Researcher: What surface does this minibinder cover on its target, the phage gp6-like head-tail connector protein from Pleomorphomonadaceae?

The target sequence is MSVELMIQPATEPLTLAEAKAFLRLGGDAEDELVTALILAARLAVEQLSRRRLIAQTLRARFDRLPRTRTLRLAAGPVIEVAALEVAGPDGELVPIVPSAYAVDLVGEVARIDVKVPLSPGLRFGGIAVTYVAGFGATAGDVPEPLRQAMRLLVAHWFENRGDARAAGLPEAVVGLVAPFRRTGLAA

The starting binder is RSRLSDEDREILDELREELEEQARFFFKQNKGASPRAFRRLYQAFEEFIDGLEEWLEEEAERQ

In silico complex, binder last:
């Protein structure tokens, strides 16, 4: 299974103004740098928490339908499954009618029960699921611990001027993301 | 020598590719961004990947 970002989130979970306030910055001299660090912090927190923060559209590709006929979507929370599609030999995606599959969004992992056989015309990635994942449409929908983890990462990178010597992930960030990882792993 | 499984290495390689795509998207959205902003973005990415790799190695030792 591979996952591609199709539509970026509409905004960041941490605004430039919020980040600058946390860094105690006046003026706009560091705006480009802080904007870049907000992006890095979001991507890091999404990876560490195994969640997408603000609603964004993803496409998952599968090589085949498992024997269980269940497709599992990584990176929740899943808000909506927009389409299940199968590629022809030319790679063109053809929608499967919604009555041919059932979507379960109740649990931690979104599942799609496919009621019909699928015959992808591609050897790899011939089954495509387009879905929306995130805690909601705005920064206010994102759990505060994850927003705080972003603030801490922005500050950490802002004050570490290219020191490439890794000290590991900041302990405070690890602690804030740990409840969101399904395996419960903490360093 | 890394203690990472082949699966963890594949995850890290895929993450690097995703970060490159996001950097290209950032550049397009922020036309004229200074080379300093790009260098700091890539430095943050490298530090994150290194930290994540270390964390995954520590998890492997505990299991």
């Amino acid at each position: 299974m591979s996952v591609e970002l199709m539509i970026q989130p509409a905004t960041e979970p941490l605004t430039l103004a919020e980040a600058k306030a946390f860094l105690r910055l006046g003026g706009d001299a560091e705006d480009e740098l802080v904007t870049a660090l907000i992006l890095a912090a979001r991507l890091a927190v999404e990876q560490l928490s195994r969640r997408r923060l603000i609603a964004q559209t993803l496409r998952a590709r599968f090589d085949r339908l498992p024997r269980t006929r269940t497709l599992r979507l990584a990176a929740g929370p899943v808000i909506e499954v927009a389409a299940l599609e199968v590629a022809g030999p030319d790679g063109e995606l053809v929608p499967i009618v919604p009555s041919a599959y059932a979507v379960d969004l109740v649990g931690e992992v979104a599942r799609i029960d496919v009621k019909v056989p699928l015959s992808p015309g591609l050897r790899f990635g011939g089954i495509a699921v387009t879905y929306v994942a995130g805690f909601g449409a705005t920064a206010g929908d994102v759990p505060e611990p994850l927003r705080q983890a972003m603030r801490l990462l922005v500050a950490h990178w802002f004050e570490n001027r290219g020191d490439a010597r890794a000290a590991g992930l900041p302990e405070a960030v690890v602690g804030l993301v740990a409840p969101f990882r399904r395996t419960g792993l903490a360093a | 020598r890394s203690r990472l499984s082949d699966e963890d290495r594949e995850i890290l390689d895929e993450l690097r590719e995703e970060l490159e795509e996001q950097a290209r998207f950032f550049f397009k959205q922020n036309k004229g961004a200074s080379p300093r902003a790009f260098r700091r973005l890539y430095q943050a990415f490298e530090e994150f990947i290194d930290g994540l790799e270390e964390w995954l190695e520590e998890e492997a030792e505990r299991q």

Modeller: A mostly helical face, running from target Glu32 to Leu48 and bordered by Gln8, Trp157, Leu169, Val174 and Arg181. The 63-residue binder lays two helices and their connecting loop against it. All structures and binding outcomes here are computed predictions, not measurements.

Researcher: What does p.Leu15Ala do? In the binder's first helix, Leu15 rests against target Gln47.

Modeller: Predicted binding is about the same, so the starting design remains our baseline. Alanine still touches Gln47, while binder Glu18 gains a hydrogen bond to that residue but approaches the like charge of target Glu46. These effects may offset each other.

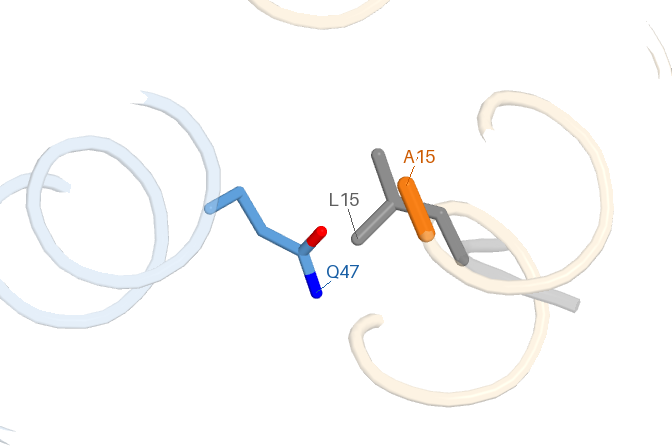
The p.Leu15Ala site beside target Gln47, with the old side chain gray, the new one orange and target residues blue. Throughout, dashed lines are the polar contacts of just the one model drawn; only those that persist from model to model count as bonds in the text.

Researcher: And p.Phe26Met? That first-helix ring lies against target Thr35, Ala36 and Leu39.

Modeller: Predicted binding is far weaker, and Phe26 stays. The mutant cannot be placed reliably on the target, so its contacts are unknown. A flexible chain may be a poor substitute for a broad, rigid ring here.

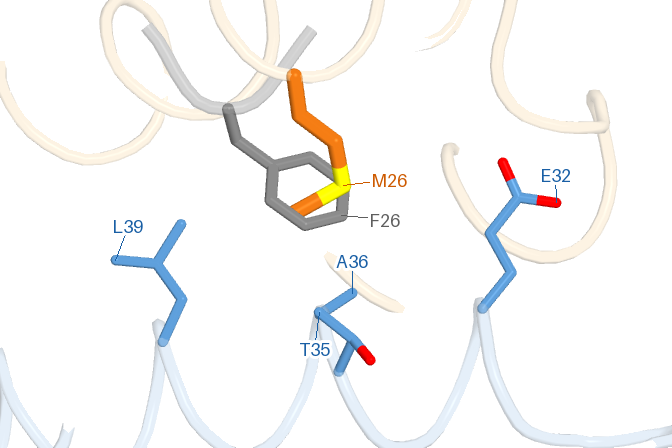
The p.Phe26Met site with target Glu32, Thr35, Ala36 and Leu39.

Researcher: In the binder's loop, Ala33 just grazes target Glu32. What happens with p.Ala33Met?

Modeller: There is little change in predicted binding, and the baseline stands. Methionine lies against target Glu32 and Thr35, but binder Glu47 loses its hydrogen bond to target His156, and binder Trp55 loses contact with target Leu48. Gains and losses may cancel.

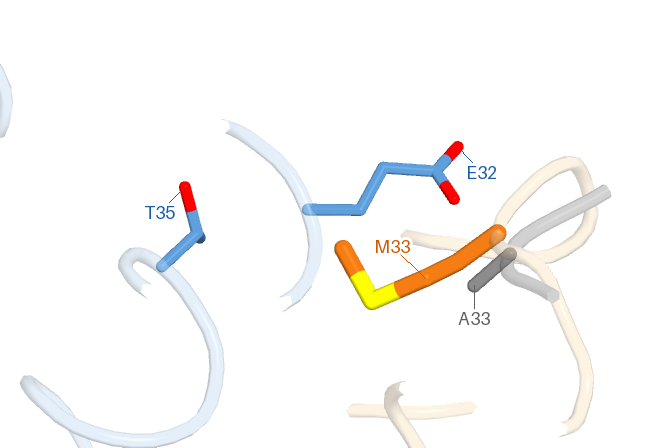
The p.Ala33Met site with target Glu32 and Thr35.

Researcher: What about p.Ala44Val, where the binder's second helix meets target Trp157?

Modeller: Predicted binding is stronger, and this mutant becomes the baseline. Valine touches the same tryptophan, and its extra methyl groups probably cover the ring more fully. The gain comes despite losing binder Leu41's contact with target Leu39 and binder Glu47's hydrogen bond to target His156.

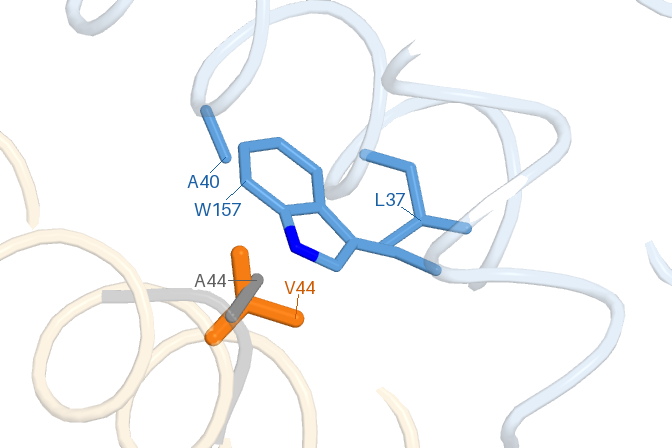
The p.Ala44Val site with target Leu37, Ala40 and Trp157.

Researcher: How does p.Glu10Gln fare? This first-helix glutamate has no lasting contact with the target.

Modeller: It leaves predicted binding essentially unchanged and is not kept. Glutamine finds no steady partner either, so this charge seems to matter little to the interface.

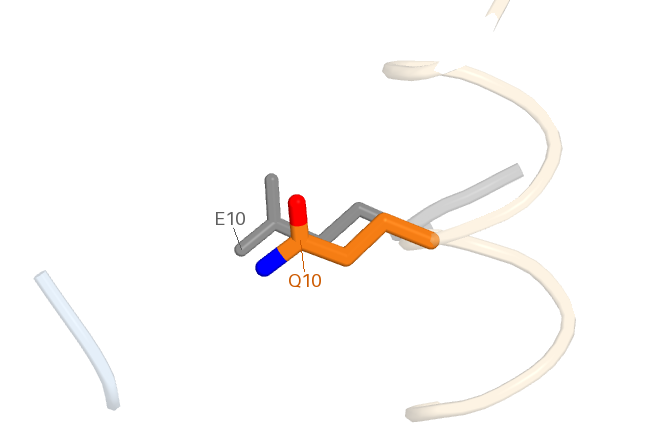
The p.Glu10Gln site, with no target residue near enough to draw.

Researcher: Take p.Gly32Tyr/p.Trp55Asp/p.Gln63Met. The binder's loop Gly32 brushes target Glu32, and its terminal Gln63 has no steady partner. Its second-helix Trp55 sits against target Leu48, Leu169, Val174 and Arg181.

Modeller: This mutant's predicted binding is far weaker, so the baseline holds. Tyr32 still only brushes Glu32, and neither Asp55 nor Met63 keeps a target contact. Replacing a large ring with a short, charged group at a mostly hydrophobic patch is the likeliest cause, though that mutation is not isolated.

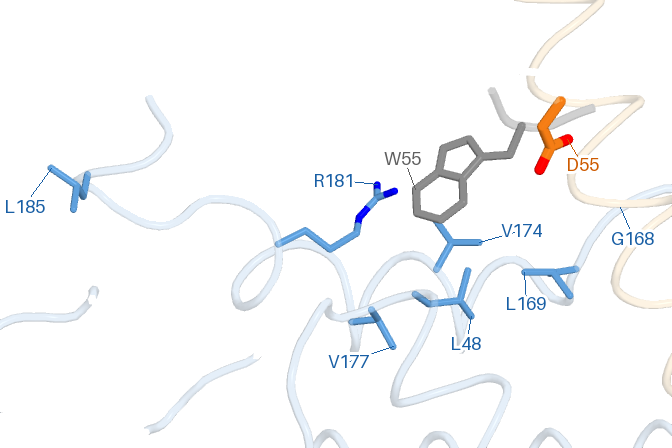
The p.Trp55Asp site with target Leu48, Gly168, Leu169, Val174, Val177, Arg181 and Leu185.

Researcher: What of p.Glu14Ser/p.Glu18Trp/p.Phe25Tyr, along the first helix? Glu14 has no steady contact, Glu18 skims target Arg52, and Phe25 leans on target Gln8.

Modeller: Predicted binding stays level, and none is carried forward. Ser14 remains free of the target, Tyr25 keeps the Gln8 contact, and Trp18 reaches target Leu5 and Leu43. The contacts do not explain why that added packing brings no gain.

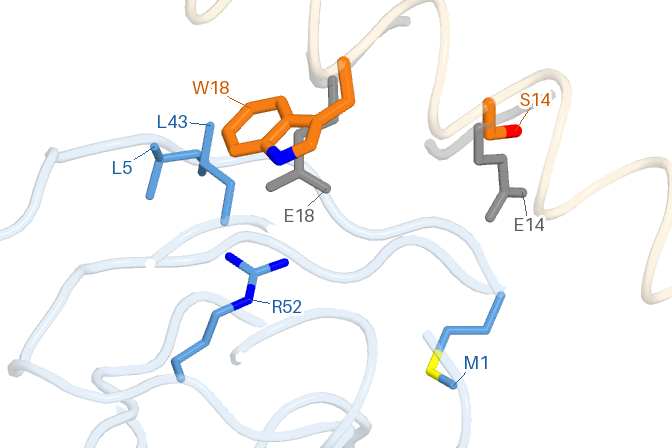
The p.Glu18Trp/p.Glu14Ser sites with target Met1, Leu5, Leu43 and Arg52.

Researcher: What does p.Phe26Val do, replacing the ring against target Thr35, Ala36 and Leu39?

Modeller: It makes predicted binding far weaker and is dropped. Valine touches target Gln8 and Leu39, but no longer Thr35 or Ala36. Together with the methionine result, this suggests that hydrophobicity alone is insufficient and the ring's size and shape matter.

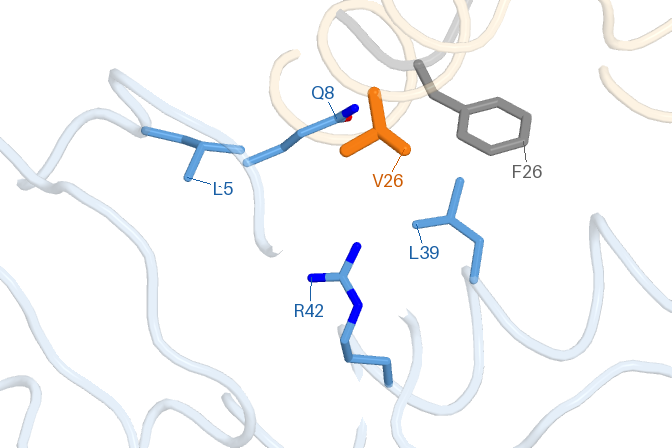
The p.Phe26Val site, with the old binder laid onto the new pose, beside target Leu5, Gln8, Leu39 and Arg42.

Researcher: And p.Ile11Arg, at a first-helix position that only grazes target Gln47?

Modeller: Predicted binding hardly moves, so Ile11 stays. Arginine lands near the like charge of target Arg50. At this edge of the interface, water may soften the repulsion.

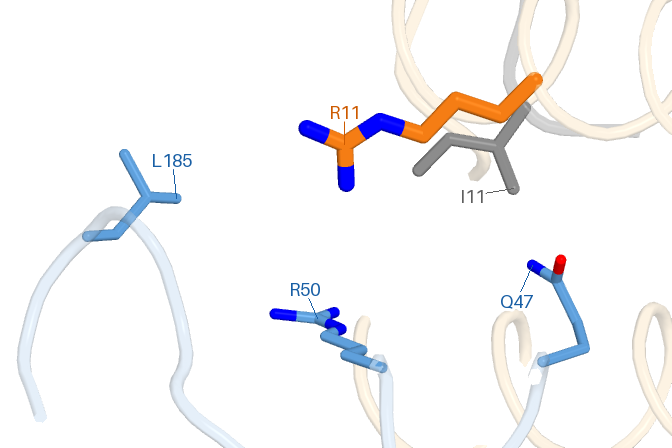
The p.Ile11Arg site with target Gln47, Arg50 and Leu185.

Researcher: How about p.Trp55Phe? The tryptophan contacts target Leu48, Leu169, Val174 and Arg181.

Modeller: Stronger binding is predicted, and Phe55 joins Val44 in the baseline. It keeps those contacts except Leu48, so the contacts alone do not explain the gain. Perhaps the smaller, wholly nonpolar ring settles more comfortably into this patch.

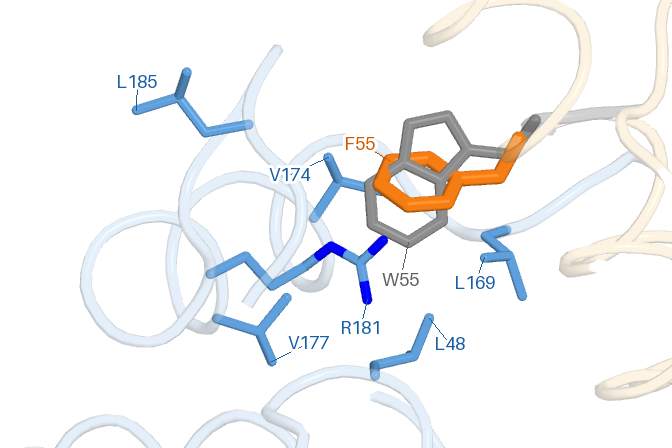
The p.Trp55Phe site with target Leu48, Leu169, Val174, Val177, Arg181 and Leu185.

Researcher: Consider p.Phe25Leu/p.Ala33Met/p.Leu52Phe. Binder Phe25 rests on target Gln8, Ala33 brushes target Glu32, and second-helix Leu52 meets target Gln47.

Modeller: Together they give stronger predicted binding, and all three enter the baseline. Leu25 only skims Gln8, Met33 lies against Glu32, and Phe52 spans target Gln47 and Leu48. Binder Phe55 also reaches Leu48, while binder Gln29 replaces Gln22 in hydrogen bonding to target Gln8. Fuller packing around Leu48 is a plausible reason, especially as Met33 alone is neutral in the starting design, but no single mutation can take the credit.

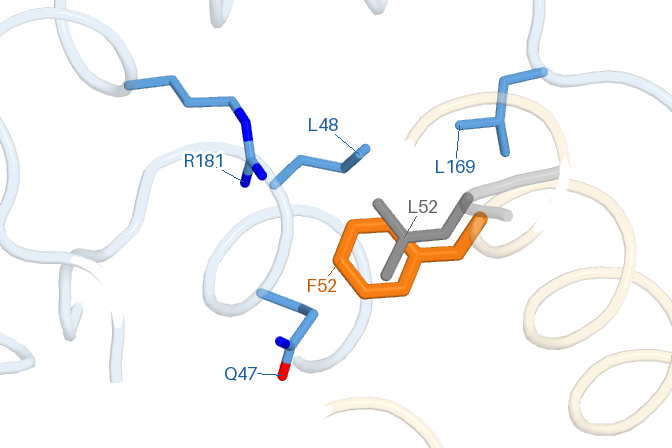
The p.Leu52Phe site with target Gln47, Leu48, Leu169 and Arg181.

Researcher: What comes of p.Glu14His/p.Gln29Leu/p.Phe55His? Binder Glu14 now grazes target Ser2, first-helix Gln29 bonds to target Gln8, and Phe55 covers target Leu48, Leu169, Val174 and Arg181.

Modeller: Predicted binding is comparable, and the baseline stands. His55 retains only Leu169, and Leu29 has no steady partner. However, His14 hydrogen bonds to the backbone of target Val3, binder Gln22 regains its Gln8 bond, and binder Ile11 meets target Ala187. These gains may mask a cost at position 55.

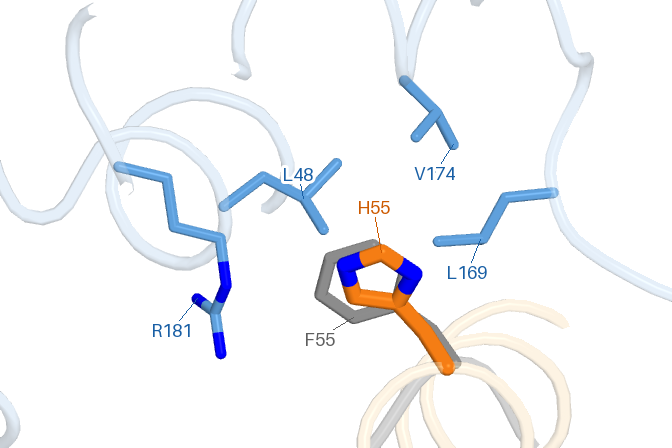
The p.Phe55His site with target Leu48, Leu169, Val174 and Arg181.

Researcher: Early in the second helix, Ala37 sits against target Glu32. What does p.Ala37Thr do?

Modeller: No clear shift appears in predicted binding, so alanine stays. Threonine keeps the contact and adds a hydrogen bond to Glu32. That bond may merely replace ones both groups would make with water.

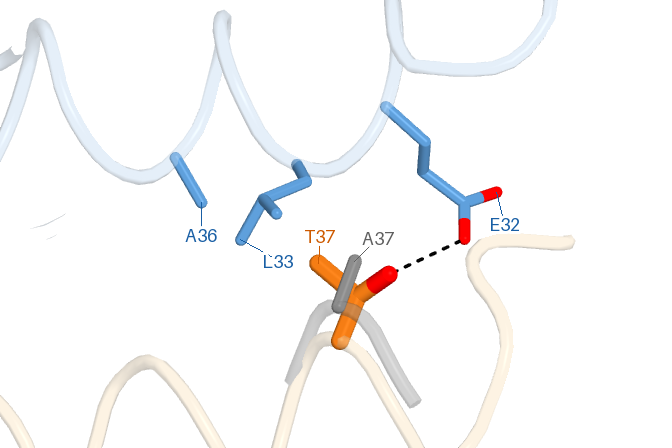
The p.Ala37Thr site with target Glu32, Leu33 and Ala36.

Researcher: And p.Glu47Tyr/p.Phe48Leu/p.Phe55Val, in the same helix? Binder Glu47 skims target Trp157, Phe48 lies against target Ala44, Gln47, Leu48 and Leu169, and Phe55 covers target Leu48, Leu169, Val174 and Arg181.

Modeller: Predicted binding is weaker, and the mutant is set aside. Tyr47 reaches target Ala166 and Ala167, and binder Phe52 gains target Arg181. But the binder's new Leu48 keeps only target Ala44, and Val55 scarcely reaches its patch. Losing both rings probably outweighs the additions, though their separate effects are unknown.

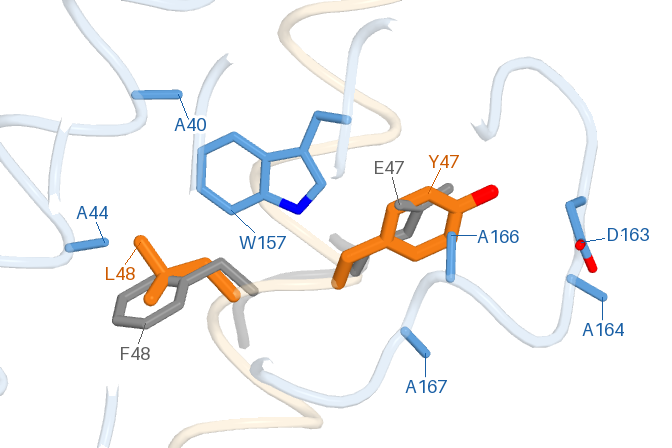
The p.Phe48Leu/p.Glu47Tyr sites with target Ala40, Ala44, Trp157, Asp163, Ala164, Ala166 and Ala167.

Researcher: How does p.Glu14Met/p.Leu19Met/p.Phe52Arg compare? Binder Glu14 brushes target Ser2, first-helix Leu19 contacts target Leu43, and Phe52 spans target Gln47 and Leu48.

Modeller: The prediction is weaker binding, leaving the baseline as it is. Met14 grazes target Ser2 and Val3, and Met19 keeps Leu43. Arg52 still touches Leu48 but sits near the positive target Arg181. Binder Phe55 loses target Leu48, Leu169 and Val174, and binder Glu18 approaches target Glu46. Repulsion and disturbed packing around Arg52 are plausible causes, although the methionines may contribute.

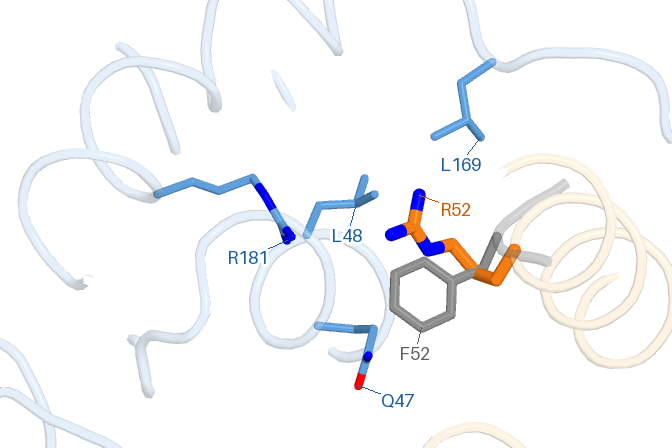
The p.Phe52Arg site with target Gln47, Leu48, Leu169 and Arg181.

Researcher: What about p.Leu25Phe, restoring the original ring where leucine lightly touches target Gln8?

Modeller: Predicted binding is much the same, so Leu25 remains. The ring rests on Gln8 again, and the hydrogen bond to that residue passes from binder Gln29 back to Gln22. This suggests that Leu25 contributes little to the gain seen when it arrives with Met33 and Phe52.

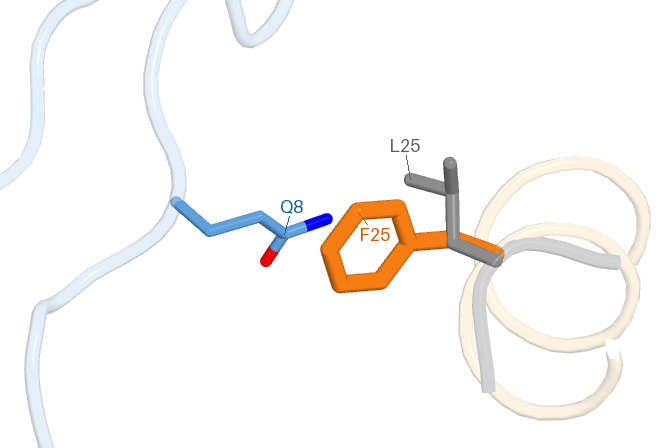
The p.Leu25Phe site with target Gln8.

Researcher: Which design is best overall?

Modeller: The one carrying p.Phe25Leu/p.Ala33Met/p.Ala44Val/p.Leu52Phe/p.Trp55Phe. Its predicted binding is far stronger than the starting design's, and its interface is modelled with confidence.

Its sequence is RSRLSDEDREILDELREELEEQARLFFKQNKGMSPRAFRRLYQVFEEFIDGFEEFLEEEAERQ

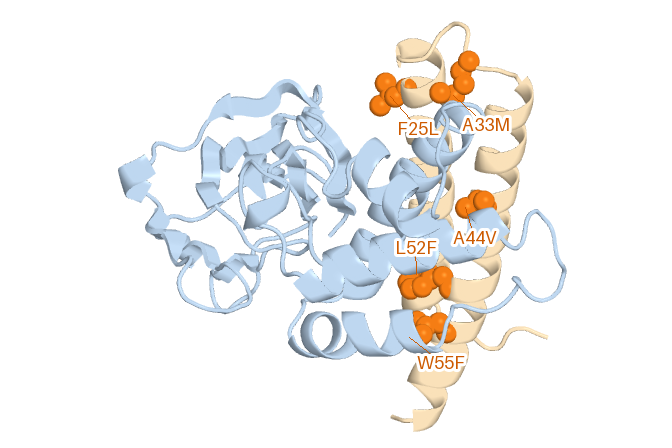
The whole final complex, with the target pale blue, the binder pale orange and side chains that differ from the start as orange spheres.

Researcher: What does this target want from a binder?

Modeller: The predictions favor well-fitted hydrophobic side chains along its helical face. At binder position 26, they favor phenylalanine against target Thr35, Ala36 and Leu39, and at 44, valine over alanine against target Trp157. Around target Leu48, they favor phenylalanines at binder positions 48, 52 and 55. The preference over tryptophan at 55 is shown directly, whereas the evidence for 48 and 52 comes from combined mutations.

Binder Leu19, Leu41 and Phe45 add nonpolar packing, while Ser34 hydrogen bonds to target Glu32 and Arg40 to the target backbone, though none is varied alone. Binder positions 10, 11, 15, 25, 33 and 37 tolerate the substitutions tried, and an extra contact there need not help. The predictions argue against replacing Phe26 with a flexible or small side chain and, less certainly, against smaller aliphatic residues at 48 and 55, a negative charge at 55, or a positive charge at 52 beside target Arg181.